# Nanobody substitutions against a bacterial methyltransferase type 11 domain-containing protein

Target sequence: MREAIVDYVKWALEHFSYEEPILDTCAGWEPNYYQPLFPGKRYIKQDMQEFDPPCIDILCDITDMKPVSDKSIGLVLNLESLEHIPYPQKAIDEIYRVLKPEGLLILTTVMHFKIHHAPKDYWRFTPEGIELLLRRFKILDCSLEGDLKRPKGIWVIAQKTSQPEEWGKLPVLRVVKSDDRFSEKMKRRMKRIIPKKNKK

Starting nanobody, numbered sequentially along the chain: EVQLVESGGGLVQPGGSLRLSCAASGRTFWIGATGWFRQAPGQEREFVALIILSNGKTDYSDSAKGRFTISRDNAKNTVYLQMNSLKPEDTGVYFCAAVNVYDEDTYYWGQGTQVTVSS

The two are predicted to dock like this:
Amino acid sequence: MREAIVDYVKWALEHFSYEEPILDTCAGWEPNYYQPLFPGKRYIKQDMQEFDPPCIDILCDITDMKPVSDKSIGLVLNLESLEHIPYPQKAIDEIYRVLKPEGLLILTTVMHFKIHHAPKDYWRFTPEGIELLLRRFKILDCSLEGDLKRPKGIWVIAQKTSQPEEWGKLPVLRVVKSDDRFSEKMKRRMKRIIPKKNKK
Amino acid sequence: EVQLVESGGGLVQPGGSLRLSCAASGRTFWIGATGWFRQAPGQEREFVALIILSNGKTDYSDSAKGRFTISRDNAKNTVYLQMNSLKPEDTGVYFCAAVNVYDEDTYYWGQGTQVTVSS
């Protein structure tokens, strides 16, 4: 668990509205660092495996969450898990199914990150890959950790809206924890821009 | 694909103010930085100001410092140039430009908006 992910969830709760219950998908074992951000709220932990001591409320595959009813969840968390899911589009489709109208998804995953097994490591997603997976959602935020070209993490807030014209479009990307080299390169490039010549 | 459209130009007396807008459309997540340039008749196009969209950092030409302010509204895909204390030498066509963060050889220009500072 990375402290930056807790900070992102906290930031999301300060900027966007959500309803109960909260479904923490692929929750993993204790300690759960996210549940304390929701004091007094109905918080449900899902995973495909149980742990010792037991801490999971719903045992199921995220790609087929039969115990979770359509349109029953106000906020879904899927944190640092998508790269370990063999059928990520099926997981996203199930998240969409269980979300209430206007329900919120907070999703984090890795891109420029070492191979790691928990239990298997299948995927690395680009921002456009996330855009494609989230084509039925309004994407409210997409934050890149460290760098726009080689981000360590990709963090997204998405909403199940009734306005299809808003769906599946990445917003202007935010960069968090960047250094001065990126900014200086962008300034230099902008100042050197050559007036457009004919396309050849 | 990214398209840029400027607005807000016009005729203003010396000492006056104008606010230019640059609205972006298309795949705006490709934009790393947006800036303003200007060109007087018979002159080369010159840099005025820039803003980095992902973090809000700015830079200005010497002639713009203290008088012009660039800002952004990422939710509206729009960048603004607030121009105060305008002088006749600020007269020219103002162009919005953007650089693609993922392809260093790709940049975009708007069509330009005329600013005339004259008594």
């Amino acid at each position: 668990m990375r402290e930056a992910i807790v900070d992102y969830v906290k930031w999301a709760l300060e900027h966007f509205s959500y309803e109960e219950p909260i479904l923490d998908t692929c929750a993993g074992w204790e300690p759960n660092y996210y549940q304390p951000l929701f004091p007094g709220k109905r918080y449900i932990k899902q995973d495909m495996q149980e742990f010792d001591p037991p801490c999971i409320d719903i045992l199921c595959d995220i790609t087929d969450m039969k115990p979770v009813s359509d349109k029953s969840i106000g906020l879904v968390l899927n944190l640092e898990s998508l790269e370990h899911i063999p059928y990520p589009q099926k997981a996203i489709d199930e998240i969409y199914r269980v979300l209430k109208p206007e329900g919120l998804l907070i999703l984090t995953t890795v891109m420029h990150f070492k191979i790691h097994h928990a239990p298997k490591d299948y995927w690395r997603f680009t921002p456009e890959g996330i855009e494609l997976l989230l084509r039925r959602f309004k994407i409210l935020d997409c934050s890149l950790e460290g760098d726009l070209k080689r981000p360590k993490g990709i963090w997204v807030i998405a909403q199940k809206t009734s306005q299809p014209e808003e769906w599946g479009k990445l917003p202007v990307l935010r960069v968090v924890k960047s250094d001065d080299r990126f900014s200086e390169k962008m300034k230099r490039r902008m100042k050197r821009i050559i007036p457009k010549k004919n396309k050849k | 694909e990214v398209q840029l459209v400027e607005s807000g130009g016009g005729l203003v007396q010396p000492g006056g103010s104008l606010r230019l807008s640059c609205a972006a459309s298309g795949r705006t997540f490709w934009i790393g930085a947006t800036g303003w340039f200007r060109q007087a008749p018979g002159q080369e196009r010159e840099f005025v100001a820039l803003i980095i969209l992902s973090n809000g950092k700015t830079d200005y030409s010497d002639s713009a410092k203290g008088r012009f302010t660039i800002s952004r509204d990422n939710a509206k895909n729009t960048v603004y140039l607030q121009m105060n204390s305008l002088k006749p030498e600020d007269t020219g066509v103002y162009f919005c430009a953007a650089v693609n963060v993922y392809d260093e050889d790709t940049y975009y220009w708007g069509q330009g908006t005329q600013v005339t500072v004259s008594s």

All structures here are computed rather than measured, so every effect on binding is a prediction.

## 1. Val99 to Asp

The binder's Val99, in CDR3, rests against the target's helical Arg189 and Met190. Suppose it becomes Asp: what happens to binding?

Prediction: It likely improves. Asp99 keeps both contacts and adds a salt bridge to Arg189, so pairing that positive charge probably explains the gain. The binder's Tyr107 also gains a hydrogen bond to the Arg189 backbone. This design replaces the start as the reference, the best so far.

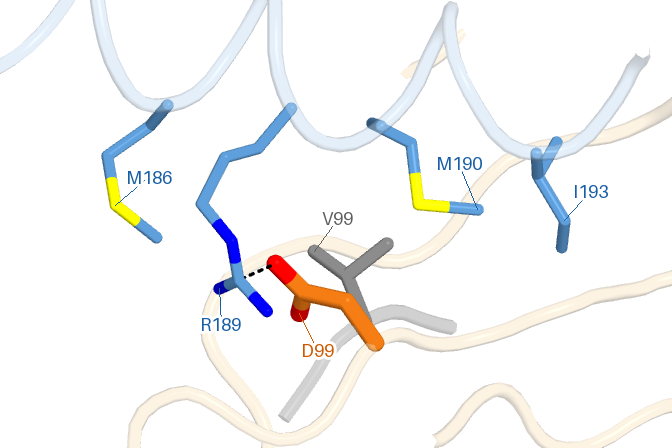
Val99 to Asp, with the old side chain gray, the new one orange, and target residues including Arg189 and Met190 blue. Dashes in these pictures mark polar contacts in a single prediction; some don't hold up in repeat predictions, and the text doesn't count them.

## 2. Ser54 to Asn

Ser54, in CDR2, lies against the target's strand residues Arg174 and Val175, forming a backbone-to-backbone hydrogen bond with Val175. Is Asn here bad news for binding?

Prediction: Yes, binding suffers greatly. Asn54 reaches the target's Phe182 and Leu173 backbone but loses the Val175 bond. A larger side chain may fit poorly beside this strand.

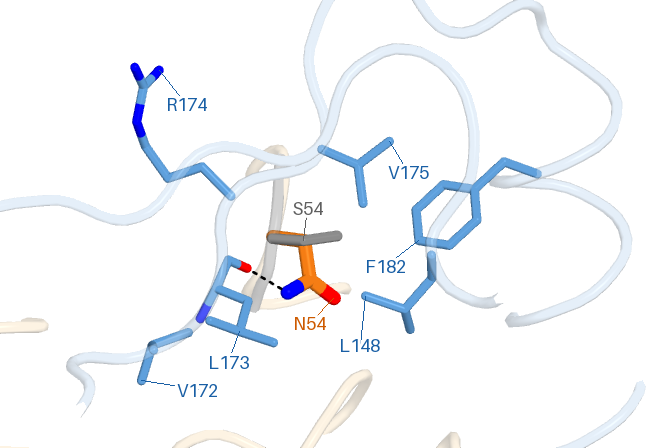
Ser54 to Asn, beside target Leu173, Arg174, Val175 and Phe182.

## 3. Asn55 to Asp

Asn55, in CDR2, hydrogen-bonds to the target's helical Ser183. Is Asp an upgrade over the reference?

Prediction: No, it is a large downgrade. The Ser183 bond survives, so the direct contact does not explain the loss. Burying a charge where a neutral amide sat may be costly.

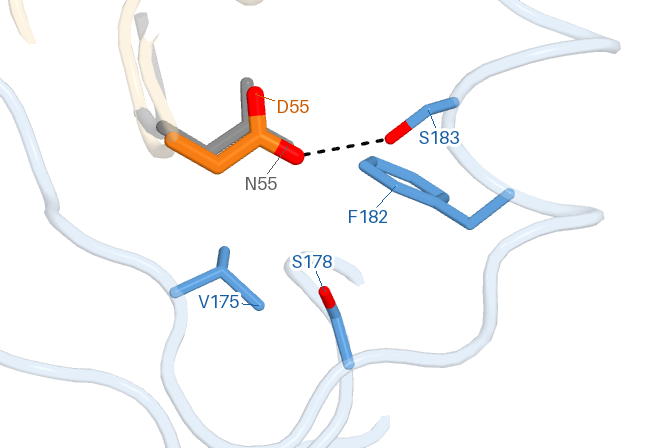
Asn55 to Asp, near target Phe182 and Ser183.

## 4. Phe29 to Ser, Ala97 to Ile, Val101 to Thr

Phe29, in CDR1, contacts the target's Glu128, Leu170 and Leu173. In CDR3, Ala97 grazes target Met190 and Ile193, while Val101 meets Leu148 and Lys149. Do Ser, Ile and Thr, respectively, compromise binding?

Prediction: Yes, severely, and no reliable binding arrangement emerges. Removing the aromatic ring from the target's leucines could contribute, but no substitution is isolated.

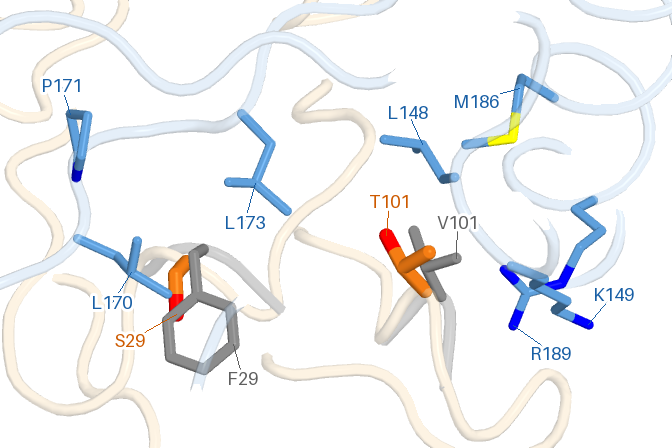
Phe29 to Ser and Val101 to Thr, overlaid on the earlier pose near target Leu148, Lys149, Leu170 and Leu173.

## 5. Ile52 to Val

Ile52, in CDR2, sits against the target's helical Ser183, Met186 and Lys187. Suppose it is shortened to Val: how does binding respond?

Prediction: It probably weakens. Val52 retains only Met186, suggesting that isoleucine's extra carbon helps fill the space along this helix.

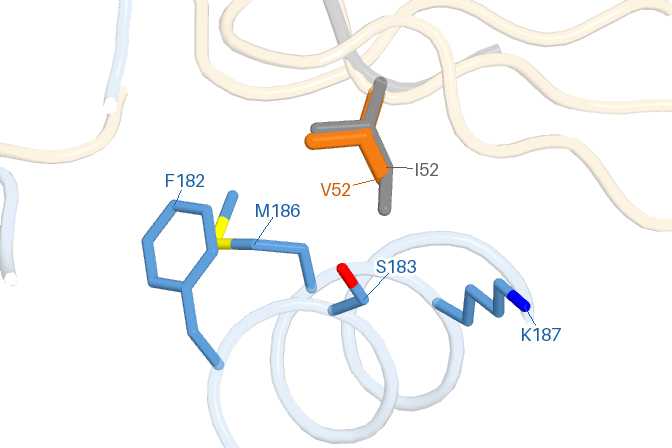
Ile52 to Val, facing target Ser183, Met186 and Lys187.

## 6. Asp99 to Val, Tyr102 to Phe, Glu104 to Asp

In CDR3, Asp99 pairs with the target's Arg189, Tyr102 hydrogen-bonds to its Leu148 backbone, and Glu104 pairs with its Lys149. Are Val, Phe and Asp, respectively, bad news?

Prediction: Yes, binding suffers. Val99 loses its salt bridge, and Phe102, lacking a hydroxyl, loses its hydrogen bond and moves to target Leu173. Asp104 pairs with target Lys149, Lys185 and Arg189, apparently without compensating. Undoing step 1 plausibly contributes.

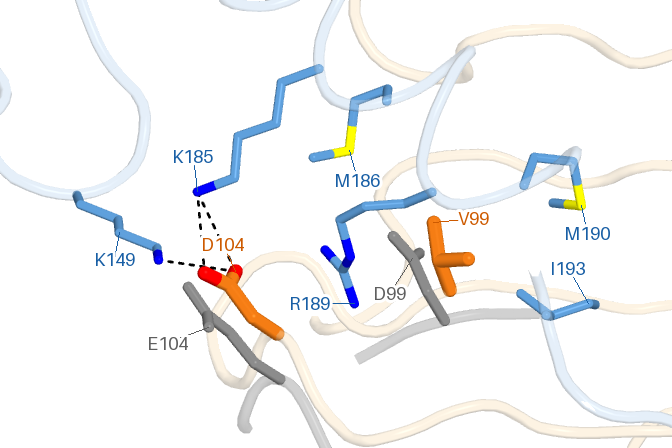
Glu104 to Asp and Asp99 to Val, near target Lys149, Lys185 and Arg189.

## 7. Phe29 to Asp, Leu53 to Gln, Ala97 to Gly

Phe29 covers the target's Glu128, Leu170 and Leu173, CDR2's Leu53 touches its Val172, and Ala97 brushes its Met190 and Ile193. Are Asp, Gln and Gly, respectively, an upgrade?

Prediction: No, they are a steep downgrade, with no dependable pose. Asp29 could repel target Glu128, and Gln53 makes a hydrophobic contact polar, but their effects cannot be separated.

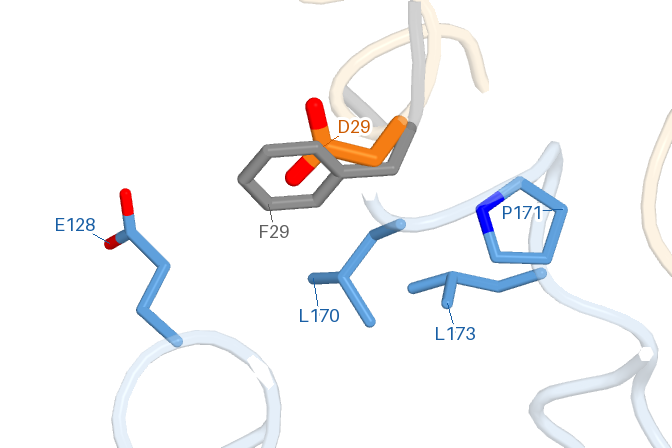
Phe29 to Asp, overlaid on the earlier pose beside target Glu128, Leu170 and Leu173.

## 8. Ser54 to Thr

Ser54 lies along the target's Arg174 and Val175, bonded to the latter's backbone. Does Thr, just one methyl group larger, compromise binding?

Prediction: Yes, greatly. Thr54 keeps the backbone bond and adds contacts with target Leu148 and Leu173, but the binder's Tyr102 loses its bond to Leu148. Preserving the Val175 bond is evidently not enough, and the added bulk may disturb neighboring contacts.

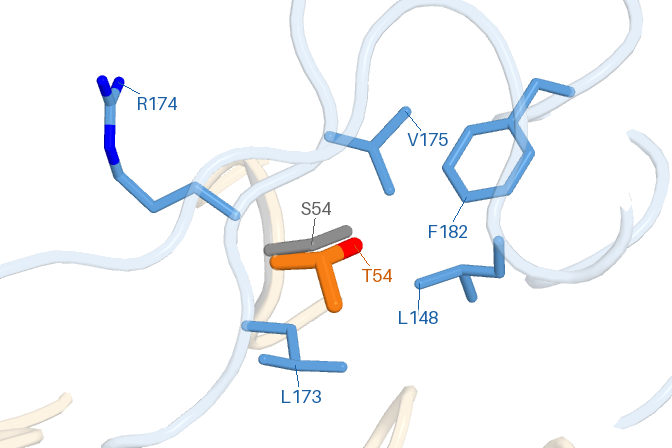
Ser54 to Thr, among target Leu148, Leu173, Arg174 and Val175.

## 9. Gly32 to Leu, Asp59 to Ser, Tyr107 to Val

Gly32, in CDR1, skims the target's Leu148 and Met186. Asp59, in CDR2, touches target Lys187 and pairs with Lys191. Tyr107, in CDR3, contacts target Ile193 and the Arg189 backbone. Suppose they become Leu, Ser and Val: what follows?

Prediction: Binding probably weakens sharply, and the complex cannot be modeled with confidence. Crowding at position 32, the missing charge at 59 or the missing ring at 107 could each contribute.

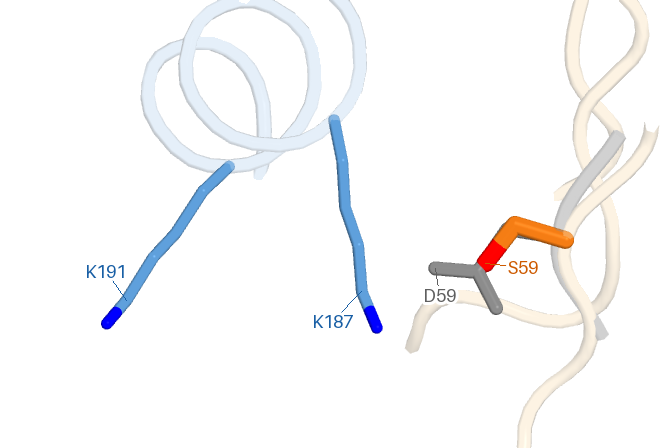
Asp59 to Ser, near target Lys187 and Lys191.

## 10. Phe29 to Tyr, Leu50 to Glu, Tyr107 to Pro

Phe29 meets the target's Glu128, Leu170 and Leu173. CDR2's Leu50 lies against target Lys187, Met190 and Lys191, and Tyr107 against Ile193. Are Tyr, Glu and Pro, respectively, bad news?

Prediction: Yes, binding suffers badly, with no convincing pose. Glu50 may bury a charge against target Met190, and Pro107 may distort CDR3, though neither is tested alone.

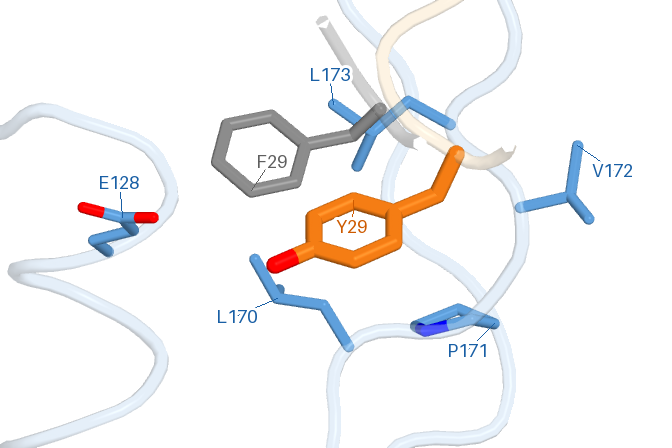
Phe29 to Tyr, near target Glu128, Leu170 and Leu173.

## 11. Ser54 to Phe

Ser54 again starts against the target's Arg174 and Val175. Is an aromatic Phe an upgrade?

Prediction: No, it is a downgrade, though milder than Asn or Thr. Phe54 loses the Val175 backbone bond but reaches target Leu148, Phe182 and Met186. This hydrophobic packing may partly repay the cost of enlarging the residue.

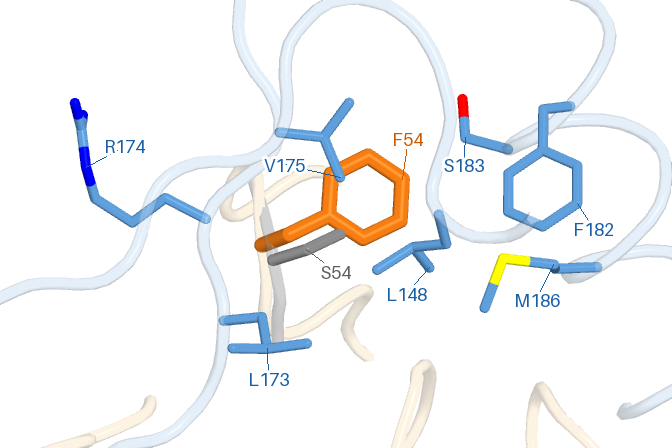
Ser54 to Phe, among target Leu148, Val175, Phe182 and Met186.

## 12. Leu53 to Phe, Asn55 to Leu, Asp59 to Ile

In CDR2, Leu53 touches the target's Val172, Asn55 bonds to its Ser183, and Asp59 pairs with its Lys191. Do Phe, Leu and Ile, respectively, compromise binding?

Prediction: Yes, heavily, and the binder's placement becomes uncertain. Leu and Ile cannot make those polar side-chain bonds, a plausible but unisolated cause.

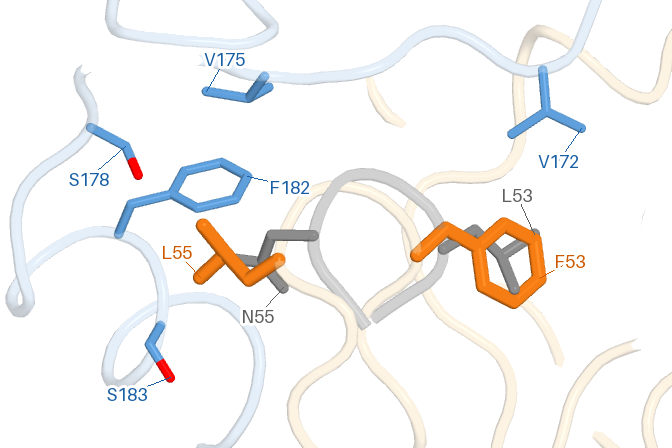
Asn55 to Leu and Leu53 to Phe, near target Val172 and Ser183.

## 13. Leu50 to Asn, Tyr102 to Asp, Tyr107 to Phe

Leu50 contacts the target's Lys187, Met190 and Lys191, while Tyr102 and Tyr107 bond to the backbones of its Leu148 and Arg189. Suppose they become Asn, Asp and Phe: what happens?

Prediction: Binding likely falls a long way, leaving no trustworthy pose. As in step 10, a polar residue replaces Leu50, but losing either tyrosine could also matter.

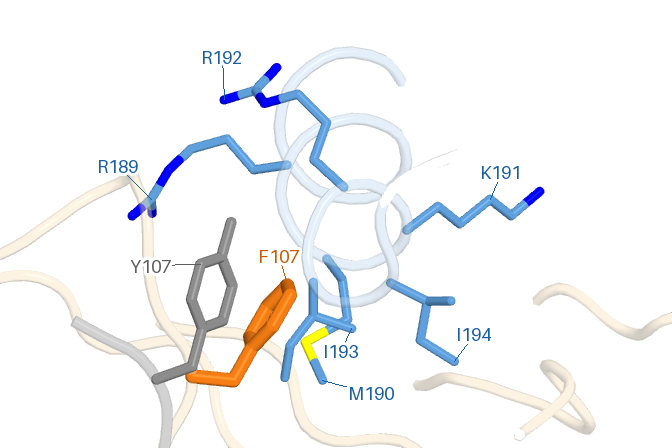
Tyr107 to Phe, overlaid on the earlier pose near target Arg189 and Ile193.

## 14. Leu53 to Trp

Leu53 rests on Val172 in a target loop. Is the much larger Trp bad news?

Prediction: Yes, binding suffers. Trp53 still touches only Val172, so its bulk seems to buy nothing, although the contacts do not clearly explain the decline.

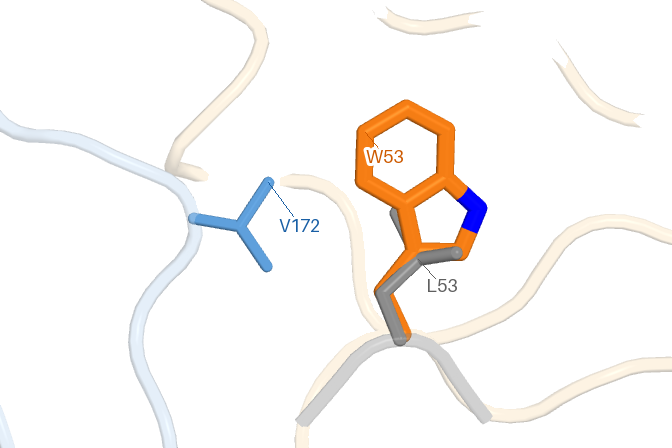
Leu53 to Trp, beside target Val172.

## 15. Tyr107 to Trp

Tyr107 leans on the target's Ile193 and bonds to its Arg189 backbone. Is Trp an upgrade?

Prediction: No, it is a downgrade. Trp107 touches both residues without the hydrogen bond, and the binder's Phe37 loses contact with target Ile194. The larger ring may unsettle the local packing.

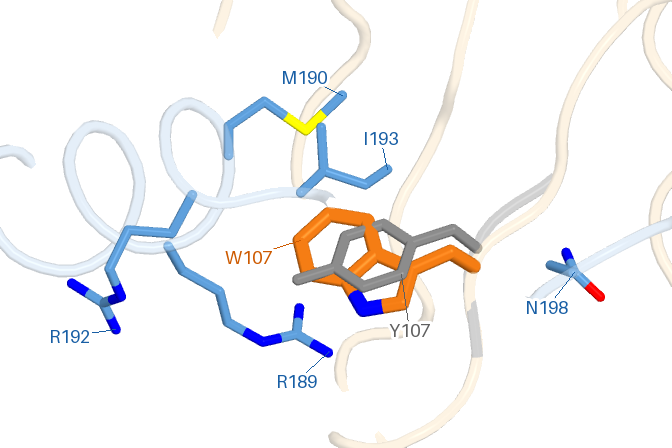
Tyr107 to Trp, near target Arg189 and Ile193.

## 16. Phe29 to Tyr, Val101 to Pro, Tyr107 to His

Phe29 contacts the target's Glu128, Leu170 and Leu173, Val101 its Leu148 and Lys149, and Tyr107 its Arg189 and Ile193. Do Tyr, Pro and His, respectively, compromise binding?

Prediction: No, they improve it, and this design becomes the reference. Tyr29 keeps the packing and adds a hydrogen bond to target Glu128. Pro101 moves to target Met186, while His107 keeps Ile193 but loses the Arg189 bond. The binder's Arg27 and Glu104 lose salt bridges to Glu128 and Lys149, respectively. The new hydroxyl or a stiffer CDR3 may help, but credit belongs to the set, especially as Tyr29 also appears in step 10.

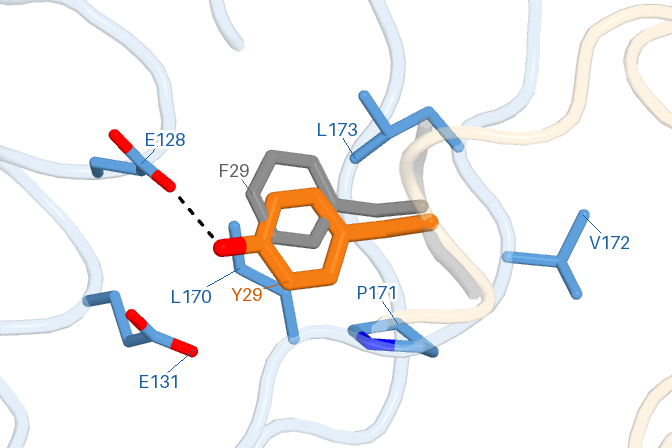
Phe29 to Tyr, beside target Glu128, Leu170 and Leu173.

## 17. Asn55 to Met

In the new reference, Asn55 still bonds to the target's Ser183. Suppose it becomes Met: what happens to binding?

Prediction: It probably weakens. Met55 touches target Phe182 and Ser183 but loses the hydrogen bond. Together with step 3, this suggests the site prefers a side chain that is polar yet uncharged.

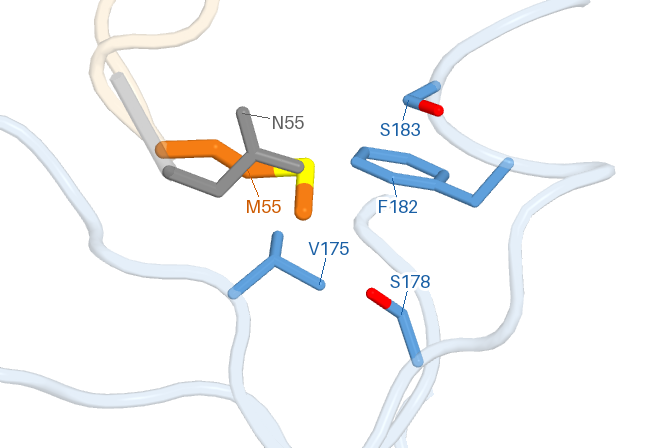
Asn55 to Met, near target Phe182 and Ser183.

## What this target wants

The best design comes from step 16 and carries Phe29 to Tyr, Val99 to Asp, Val101 to Pro and Tyr107 to His. It is predicted to bind far better than the start, with moderate confidence in the modeled interface.

Final sequence: EVQLVESGGGLVQPGGSLRLSCAASGRTYWIGATGWFRQAPGQEREFVALIILSNGKTDYSDSAKGRFTISRDNAKNTVYLQMNSLKPEDTGVYFCAADNPYDEDTHYWGQGTQVTVSS

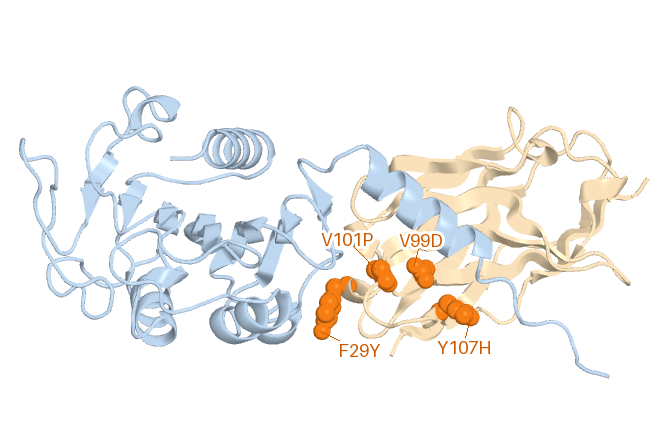
The final complex, with the target pale blue, the binder pale orange and side chains that differ from the start as orange spheres.

Along the target's helical stretch from Phe182 to Lys191, the predictions favor acidic partners for basic residues: Asp99 for Arg189 and, less directly tested, Asp59 for Lys191. They favor hydrophobic Leu50 and Ile52 against the target's methionines, and neutral Asn55 at its Ser183. The binder's framework residues Phe37, Phe47 and Trp109, never varied, extend the contact over target Met190, Lys191, Ile193 and Ile194.

Elsewhere, they favor small Ser54 beside the target's strand, Leu53 on its Val172, Tyr102 at its Leu148 backbone, and an aromatic residue at 29 over its Leu170 and Leu173. Tyr29, Pro101 and His107 are supported only as a set.

The predictions argue against enlarging position 54, shortening 52, placing Asp or Met at 55, and using Trp at 53 or 107. Combinations that put small or acidic residues at 29, put polar ones at 50, or remove the charge at 59 also fare poorly. Extra contacts alone do not ensure better predicted binding.